# Mutating an antibody Fv against ribosomal protein uL23

The target is uL23, a protein of the large ribosomal subunit, from an unclassified member of the Actinomycetota.

Target sequence: MKDPRDIIISPIVSEKSYAAVEQKQYSFYIDPRVDKEEVKKAFEKIFNVTVLSVNTINVKAKPKRLGKSTGYSARMKKAIVKVGKKDKIDFFESTV

Starting Fv: VH: QVQLVQSGAEVKKPGSSVKVSCKASGGTFYLSSVSWVRQAPGQGLEWMGRIFPALGFRNYAQKFQGRVTITADESTSTAYMELSSLRSEDTAVYYCASQRRTEDDNYDTELIWGQGTMVTVSS VL: DIQMTQSPSSLSASVGDRVTITCRASQGTNNFYAWYQQKPGKAPKLLIYDVSNLATGVPSRFSGSGSGTDFTFTISSLQPEDIATYYCQQREGDKRTFGGGTKVEIK

Predicted complex (target, then binder):
């Protein structure tokens, strides 16, 4: 299994993603080359939680400018991870 | 038993920087975020930001964006808060805090605090 | 951003009295409110999280309630060791906001 640090890239911070935390659903950008089972194992290892489901979404690369030239942002993949009702993801839910 | 031990008091001049350390012993440093809260003399608590060391995720209060840098060193189980361009109003006790997790209780409500680090900014 | 108004700023009460502290948010409907106790020269201590849940080891004389923008912290029977400053705190997304504090003294 890949190192969880190589799979889980960054949290998705938005009004929508934080609203979903009440339903124990957490959104992250992940390595586009991994499948749902690898995401599940990585989350269970790093957060010590029980993953109930994983949904993944491919994120369209966006054009961007570098001086006079143009290019595209790196391809990205989102994961929406649902965990058990007793579990918490510390980064989203720590009191302080 | 998790404990958080902070570096000692510091006296700094305006315009300089300070870096406060917060060393965790025991427990789940790798798996728990470390948050920073300060308190000016006679004043209330003020949240500064936090880091999730395992993944390096950070967020900062808007007030400190651009002046604060929060980091962690997993090999020493130590988090750091660096505040730059110091002013006299930055005189405060700086606390680190972390919420413990256990395998028996996937989320423990016990919030552990460091002892505080007094930082005095004066000319 | 959410602004937190905590009242009163201070109070004095006798041992055995019921003490009530309120915290009002400028907006919001979430229930991620916490209450902290801080004694002079010490770090804060979490007492209550998510409005009404007691943190581990916190005596049952402490309680919390509320909804919407109005939240209440109660000490049912004030004890001498409860001399402290109390803070409410709300979290929303990646932000945490403390109230201004209430200093509780014994007459």
């Amino acid at each position: 299994m890949k190192d969880p640090r190589d799979i889980i890239i960054s949290p998705i911070v938005s009004e929508k993603s934080y609203a979903a935390v009440e339903q124990k659903q957490y959104s992250f950008y992940i390595d586009p080359r991994v499948d749902k089972e690898e995401v599940k194992k990585a989350f269970e290892k790093i957060f010590n939680v029980t993953v109930l489901s994983v949904n993944t979404i491919n994120v369209k690369a966006k054009p961007k400018r570098l001086g006079k030239s143009t290019g595209y942002s790196a391809r990205m993949k989102k994961a929406i991870v649902k965990v058990g009702k007793k579990d918490k993801i510390d980064f989203f839910e720590s009191t302080v | 038993q998790v404990q958080l031990v902070q570096s000692g008091a510091e006296v700094k001049k305006p315009g300089s920087s300070v870096k406060v350390s917060c060393k965790a012993s025991g427990g789940t440093f790798y798996l728990s975020s470390v948050s920073w809260v300060r308190q000016a003399p006679g004043q209330g608590l003020e949240w500064m930001g936090r880091i999730f060391p395992a993944l390096g995720f950070r967020n900062y209060a808007q007030k400190f964006q651009g002046r604060v840098t929060i980091t962690a060193d997993e090999s020493t189980s130590t988090a750091y808060m660096e505040l730059s361009s110091l002013r006299s109003e930055d005189t405060a006790v700086y606390y680190c805090a972390s919420q413990r997790r256990t395998e028996d209780d996937n989320y423990d409500t016990e919030l552990i605090w460091g002892q505080g680090t007094m930082v005095t900014v004066s000319s | 951003d959410i602004q937190m108004t905590q009242s009163p700023s201070s109070l004095s009460a006798s041992v055995g009295d019921r003490v009530t502290i309120t915290c009002r948010a400028s907006q919001g409907t979430n229930n991620f409110y916490a209450w902290y106790q801080q004694k002079p020269g010490k770090a804060p201590k979490l007492l209550i999280y998510d409005v009404s849940n007691l943190a581990t080891g916190v005596p049952s004389r402490f309680s919390g309630s509320g909804s919407g923008t109005d939240f209440t912290f109660t000490i049912s029977s004030l004890q001498p060791e409860d001399i402290a400053t109390y803070y409410c705190q709300q979290r929303e997304g990646d932000k945490r906001t403390f109230g201004g504090g209430t200093k509780v003294e014994i007459k």

The site combines the stretch from Arg5 to Tyr18, the hydrophobic Phe28, Ile46 and Phe47, and the C-terminal segment from Lys86 to Val96. Binder residues are marked heavy or light and numbered sequentially along each chain; unmarked residues belong to the target. Structures and effects on binding alike are computed, not measured.

## Heavy Ser33 to Thr, heavy Phe57 to Tyr, light Phe32 to Arg

These mutations appear to boost predicted binding over the start. In CDR-H1, heavy Thr33 keeps serine's hydrogen bonding to Asp90 and adds packing against Phe91, plausibly through its extra methyl. Heavy Tyr57, in CDR-H2, retains Pro11 and Phe91 but trades Ile9, Ser10 and Phe28 for Val13. Light position 32 shifts from Glu22 to Tyr18. The credit cannot be divided, and this variant becomes the current lead.

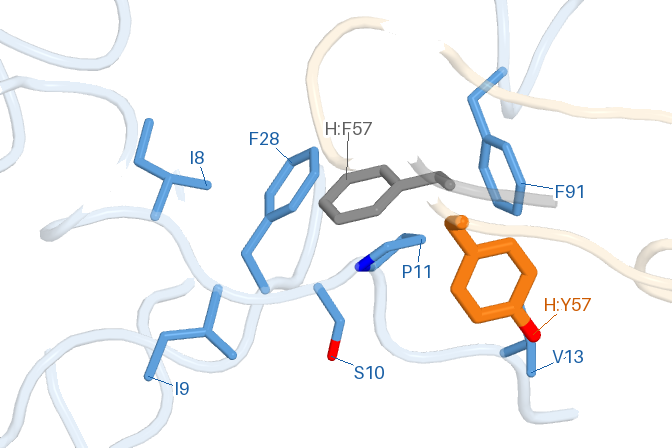
Heavy Phe57 to Tyr near Pro11, Val13 and Phe91, with the old side chain gray, the new one orange and target residues blue. The close-ups each come from a single predicted structure, whose polar contacts are dashed; the text goes by what most predictions agree on, which may be fewer bonds.

## Heavy Ala54 to Val, light Gly93 to Leu

The predicted change in binding is an increase. In CDR-L3, light Leu93 exchanges glycine's backbone hydrogen bond to Tyr18 for packing across Val13, Ser14, Glu15 and Tyr18. Heavy position 54 still only grazes the target, so the leucine seems the likelier contributor, though it is not tested alone. Both mutations carry forward.

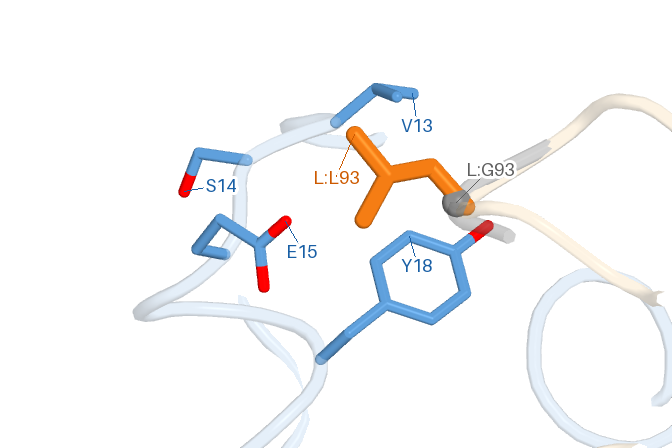
Light Gly93 to Leu beside Val13, Ser14, Glu15 and Tyr18.

## Heavy Asp104 to Trp, light Arg91 to Gln, light Asp94 to Phe

As modelled, this variant looks like a far worse binder than the current lead. The shorter light Gln91 loses arginine's hydrogen bond to the Glu93 backbone and its packing against Ser94. Light Phe94 keeps Val13 but leaves Phe91, while heavy position 104 makes no lasting contact either way.

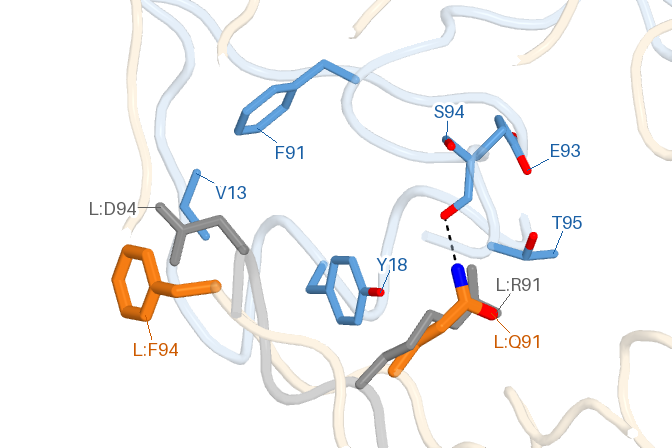
Light Arg91 to Gln and light Asp94 to Phe, with Val13, Phe91 and Glu93 to Thr95.

## Heavy Ser32 to Trp, heavy Leu55 to Ile

This pair appears to compromise predicted binding. Heavy Ile55, in CDR-H2, holds Ile8 and Ser10 but loses Phe28, perhaps because branching nearer the backbone fits this patch less well. Heavy Trp32, like the serine, merely brushes Asp90.

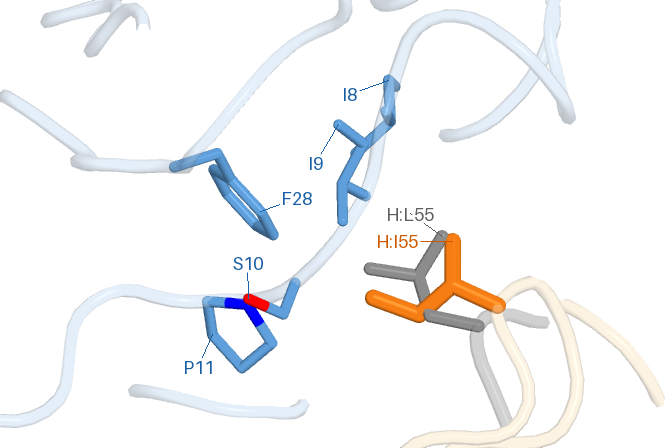
Heavy Leu55 to Ile near Ile8, Ser10 and Phe28.

## Heavy Tyr30 to Ser, light Thr29 to Val, light Leu93 to Met

Computed binding is essentially unchanged, so the current lead stays. Light Met93 covers the same residues as leucine, suggesting that another sizeable hydrophobic side chain can serve. Heavy position 30 remains marginal, and light position 29 has no stable contact.

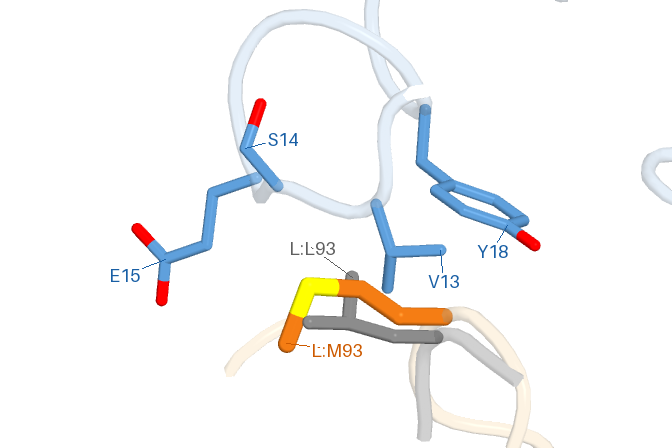
Light Leu93 to Met beside Val13, Glu15 and Tyr18.

## Heavy Leu31 to Arg, heavy Ser35 to Leu

In the prediction, this variant binds neither better nor worse than the current lead, and it is not kept. Heavy Arg31 retains Phe47 and adds packing and a backbone hydrogen bond at Ile46. Heavy Leu35 still touches Val96 but lacks a hydroxyl to bond its backbone. Gain and loss may cancel.

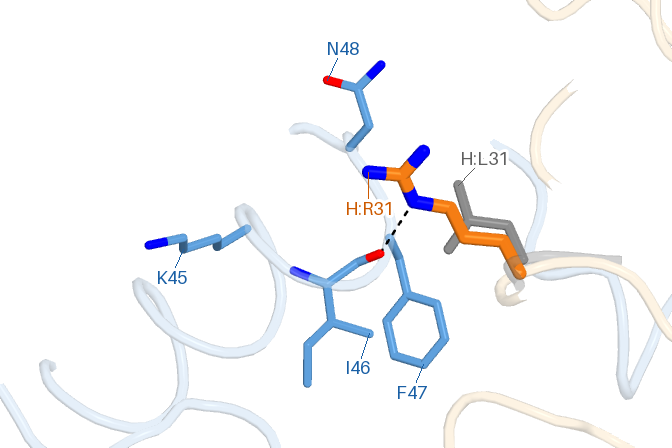
Heavy Leu31 to Arg near Ile46 and Phe47.

## Heavy Leu31 to Thr, heavy Leu111 to Gln, light Glu92 to Tyr

Together these appear to strengthen predicted binding. Light Glu92 sits close to the likewise negative Glu15; tyrosine instead packs and hydrogen-bonds there, presumably relieving repulsion. Heavy Gln111, in CDR-H3, keeps Val96 and adds a hydrogen bond to Thr95, while heavy Thr31 touches Ile46 as well as Phe47. All three enter the current lead.

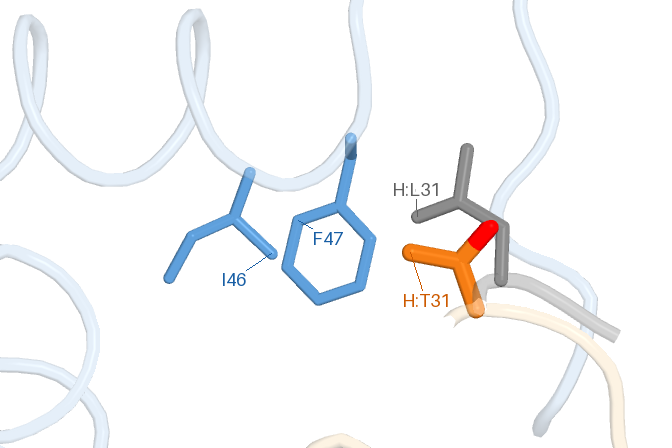
Heavy Leu31 to Thr beside Ile46 and Phe47.

## Heavy Tyr30 to Trp, heavy Leu55 to Ile, light Asp94 to Met

The computed effect is a decrease in binding. Heavy Ile55 again loses Phe28, this time picking up Pro11, which adds to the suspicion that leucine's shape matters. Heavy Trp30 and light Met94 simply keep the existing contacts with Arg5 and Val13, respectively.

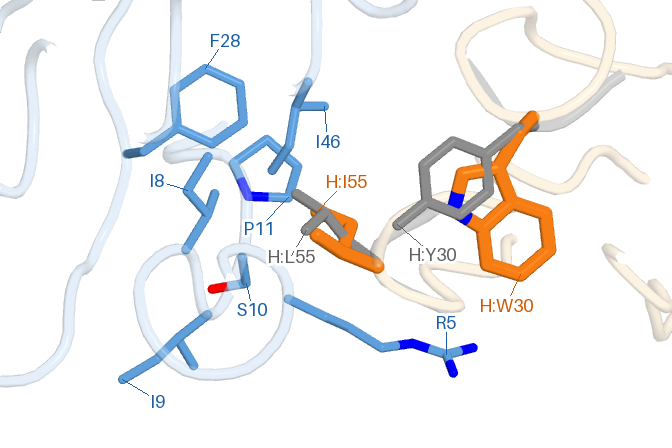
Heavy Leu55 to Ile and heavy Tyr30 to Trp, with Arg5, Ile8, Pro11 and Phe28.

## Heavy Tyr57 to Leu, heavy Thr109 to Arg, light Arg96 to Tyr

This variant is modelled as a weaker binder than the current lead. Heavy Leu57 keeps Pro11 but loses Val13 and Phe91. Light Tyr96 lies along the target's tail but gives up arginine's hydrogen bond to the Val96 backbone. Heavy position 109, previously marginal, gains a salt bridge to Glu93, possibly offset by nearby positive Lys88.

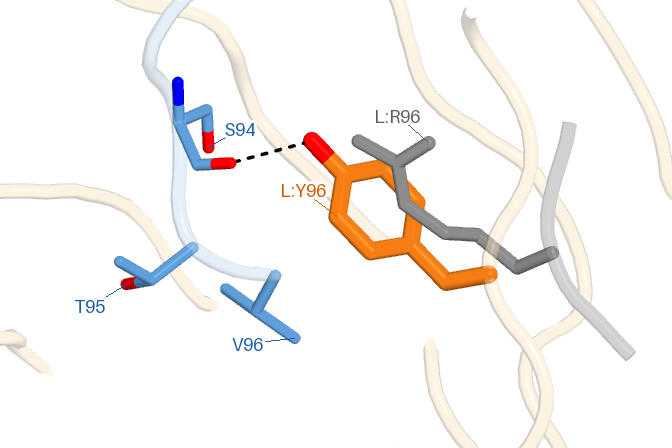
Light Arg96 to Tyr beside Ser94, Thr95 and Val96.

## Heavy Thr33 to His, light Asp94 to Leu

These mutations appear to weaken predicted binding. Heavy His33 packs against Phe91 and Ser94 but forfeits threonine's hydrogen bonds to Asp90 and Ser94. Light Leu94 adds Phe91 to its Val13 contact, apparently without compensating.

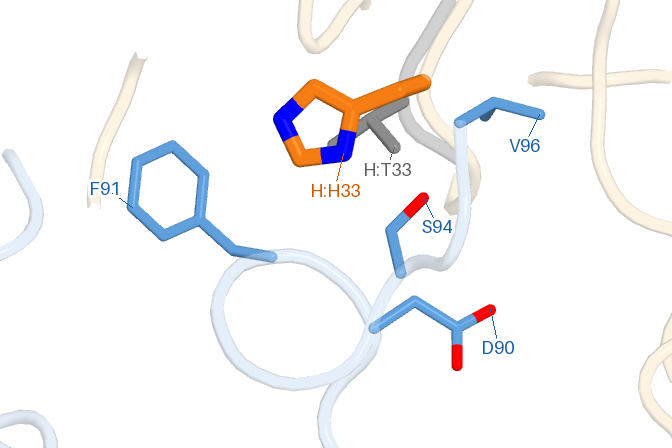
Heavy Thr33 to His near Asp90, Phe91 and Ser94.

## Heavy Phe52 to Ile, light Asp94 to Gly

Here the predicted change is a large drop in binding. Heavy Phe52 bridges the aromatic Phe47 and Phe91, whereas isoleucine reaches only Phe91. Light Gly94 trades Val13 packing for a backbone hydrogen bond to Tyr18 and may loosen its loop. Either mutation could be responsible.

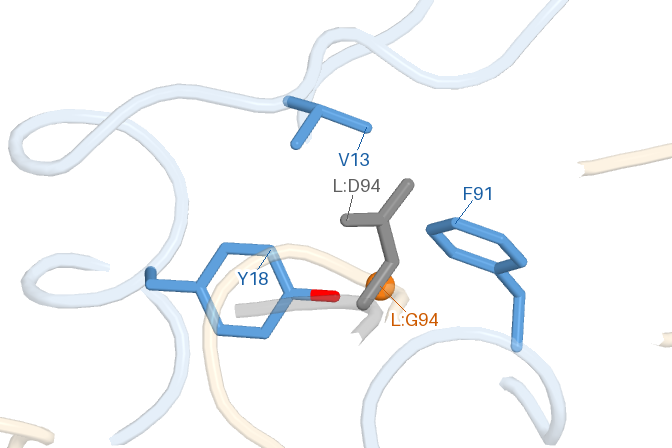
Light Asp94 to Gly, with Val13, Tyr18 and Phe91.

## Heavy Phe52 to Leu, heavy Val54 to Trp, heavy Tyr57 to His

This CDR-H2 variant is expected to bind less well than the current lead. Heavy Leu52 loses Phe47, and heavy His57 loses Val13. Heavy Trp54 spreads beyond Phe47 onto Arg5, Ile8 and Ile46, but that extra coverage seems not to replace the original rings.

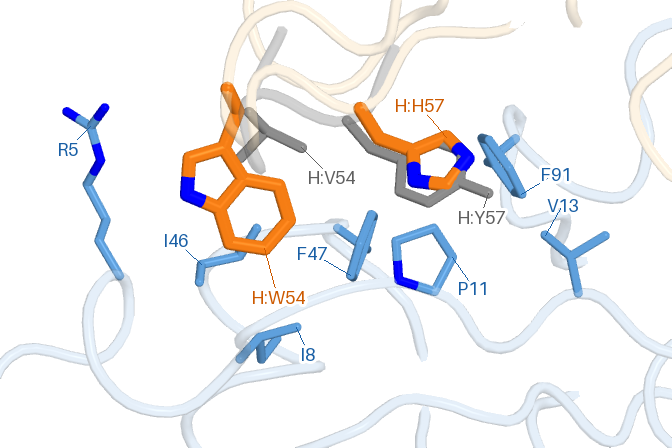
Heavy Tyr57 to His and heavy Val54 to Trp, with Arg5, Val13, Phe47 and Phe91.

## Heavy Thr33 to Tyr, heavy Asn106 to Glu

The pair appears to impair computed binding. Heavy Tyr33 reaches the Thr95 and Val96 backbone but, like histidine, abandons Asp90, suggesting that this position suits a small hydroxyl side chain. Heavy Glu106 rests against Lys86, which asparagine only skims.

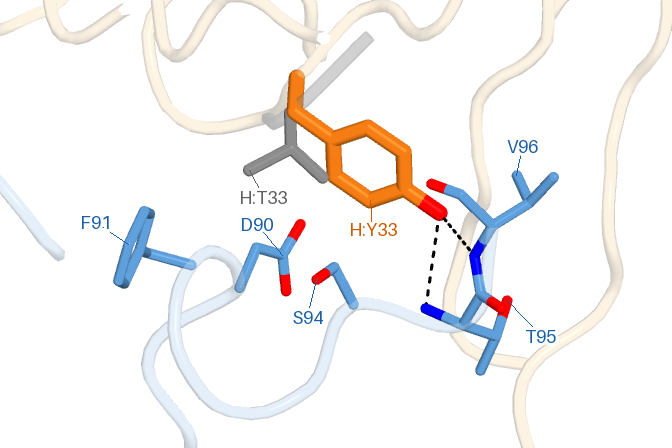
Heavy Thr33 to Tyr near Asp90, Thr95 and Val96.

## Light Arg32 to Tyr, light Leu93 to Thr, light Asp94 to Gly

Predicted binding falls steeply. The smaller light Thr93 retains only Tyr18, and light Gly94 also leaves Val13 for Tyr18. Light Tyr32 engages Tyr18 too, where arginine has no persistent contact. Converging on that residue seems a poor exchange for the lost packing from Val13 to Glu15.

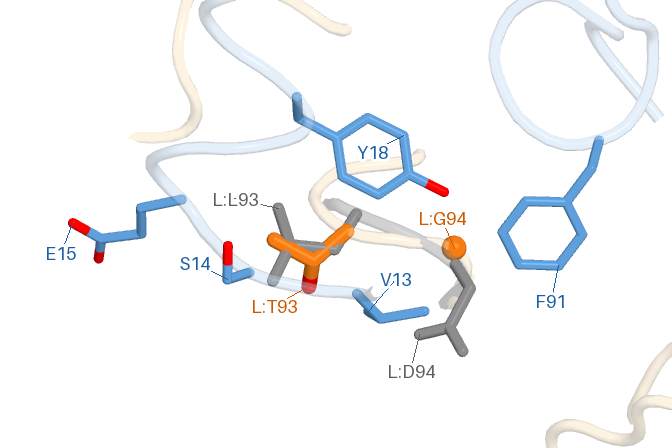
Light Leu93 to Thr and light Asp94 to Gly, with Val13, Glu15 and Tyr18.

## Heavy Ser35 to Thr, heavy Leu55 to Gln, heavy Tyr57 to Val

This variant looks far weaker than the current lead in modelled binding. The polar heavy Gln55 bonds to the Ile8 backbone but loses Phe28, and heavy Val57 no longer reaches Val13. Heavy Thr35 preserves serine's contacts with Val96, so suspicion falls on CDR-H2.

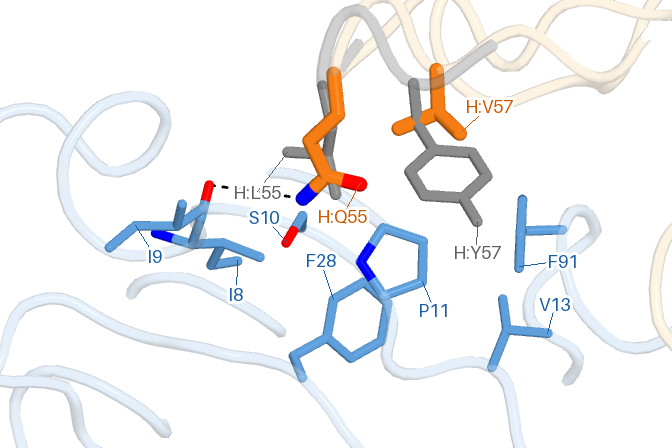
Heavy Leu55 to Gln and heavy Tyr57 to Val, with Ile8, Val13 and Phe28.

## Heavy Tyr57 to Trp, heavy Gln99 to Arg, heavy Gln111 to Leu

These mutations appear to reduce predicted binding. Heavy Arg99 swaps glutamine's hydrogen bonds with Ser94 and Thr95 for a salt bridge to Asp90, and heavy Leu111 loses its bond to Thr95. Heavy Trp57 leaves Val13 but covers Ile8 to Pro11, Phe28 and Phe91. The weakened polar grip on the tail may outweigh that broader packing.

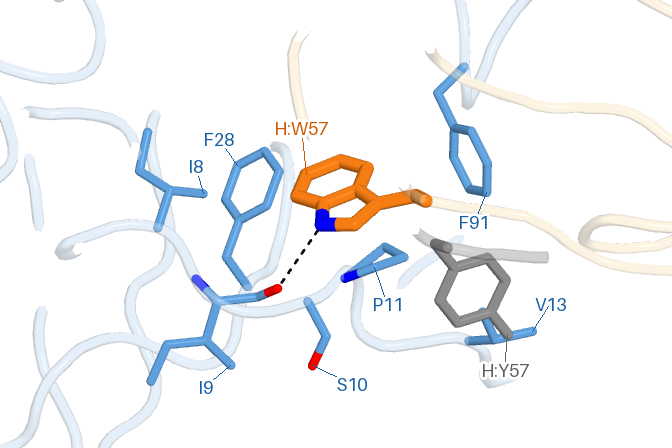
Heavy Tyr57 to Trp near Ile9, Pro11, Phe28 and Phe91.

## The final design and what uL23 wants

The best design is the seventh variant, predicted with a confident interface to bind far better than the start. It carries heavy Thr31, Thr33, Val54, Tyr57 and Gln111, with light Arg32, Tyr92 and Leu93.

Final Fv: VH: QVQLVQSGAEVKKPGSSVKVSCKASGGTFYTSTVSWVRQAPGQGLEWMGRIFPVLGYRNYAQKFQGRVTITADESTSTAYMELSSLRSEDTAVYYCASQRRTEDDNYDTEQIWGQGTMVTVSS VL: DIQMTQSPSSLSASVGDRVTITCRASQGTNNRYAWYQQKPGKAPKLLIYDVSNLATGVPSRFSGSGSGTDFTFTISSLQPEDIATYYCQQRYLDKRTFGGGTKVEIK

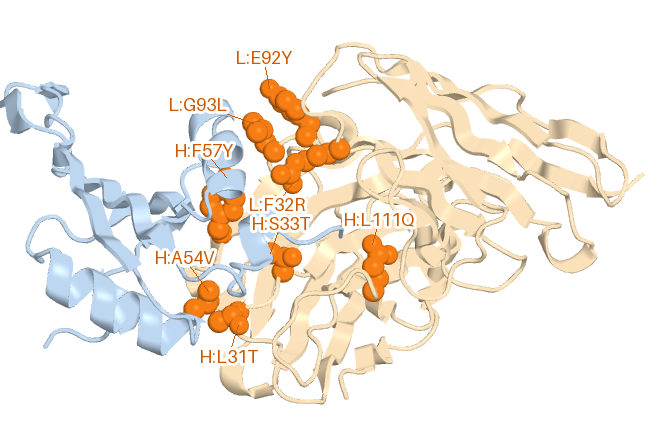
The final complex, with the target pale blue, the binder pale orange and side chains that differ from the start as orange spheres.

Because mutations come in groups, individual preferences are inferences. The predictions favor a hydrophobic CDR-H2, with heavy Phe52 spanning Phe47 and Phe91, heavy Leu55 reaching Phe28, and heavy Tyr57 covering Pro11, Val13 and Phe91. Along the target's C-terminal segment they favor hydrogen-bonding partners: a small heavy Thr33 at Asp90, glutamines at heavy 99 and 111 at Thr95, and light Arg96 on the backbone, with light Arg91 lying against Thr95. Between Val13 and Tyr18 they favor a neutral light Tyr92 and leucine or methionine at light 93.

They disfavor a negative charge facing Glu15, rings at heavy 33, smaller side chains at heavy 52 or 57, and isoleucine or glutamine at heavy 55. Every variant replacing light Asp94 also fares worse, though its contacts do not explain why. Added bulk that comes at the cost of established contacts is best avoided.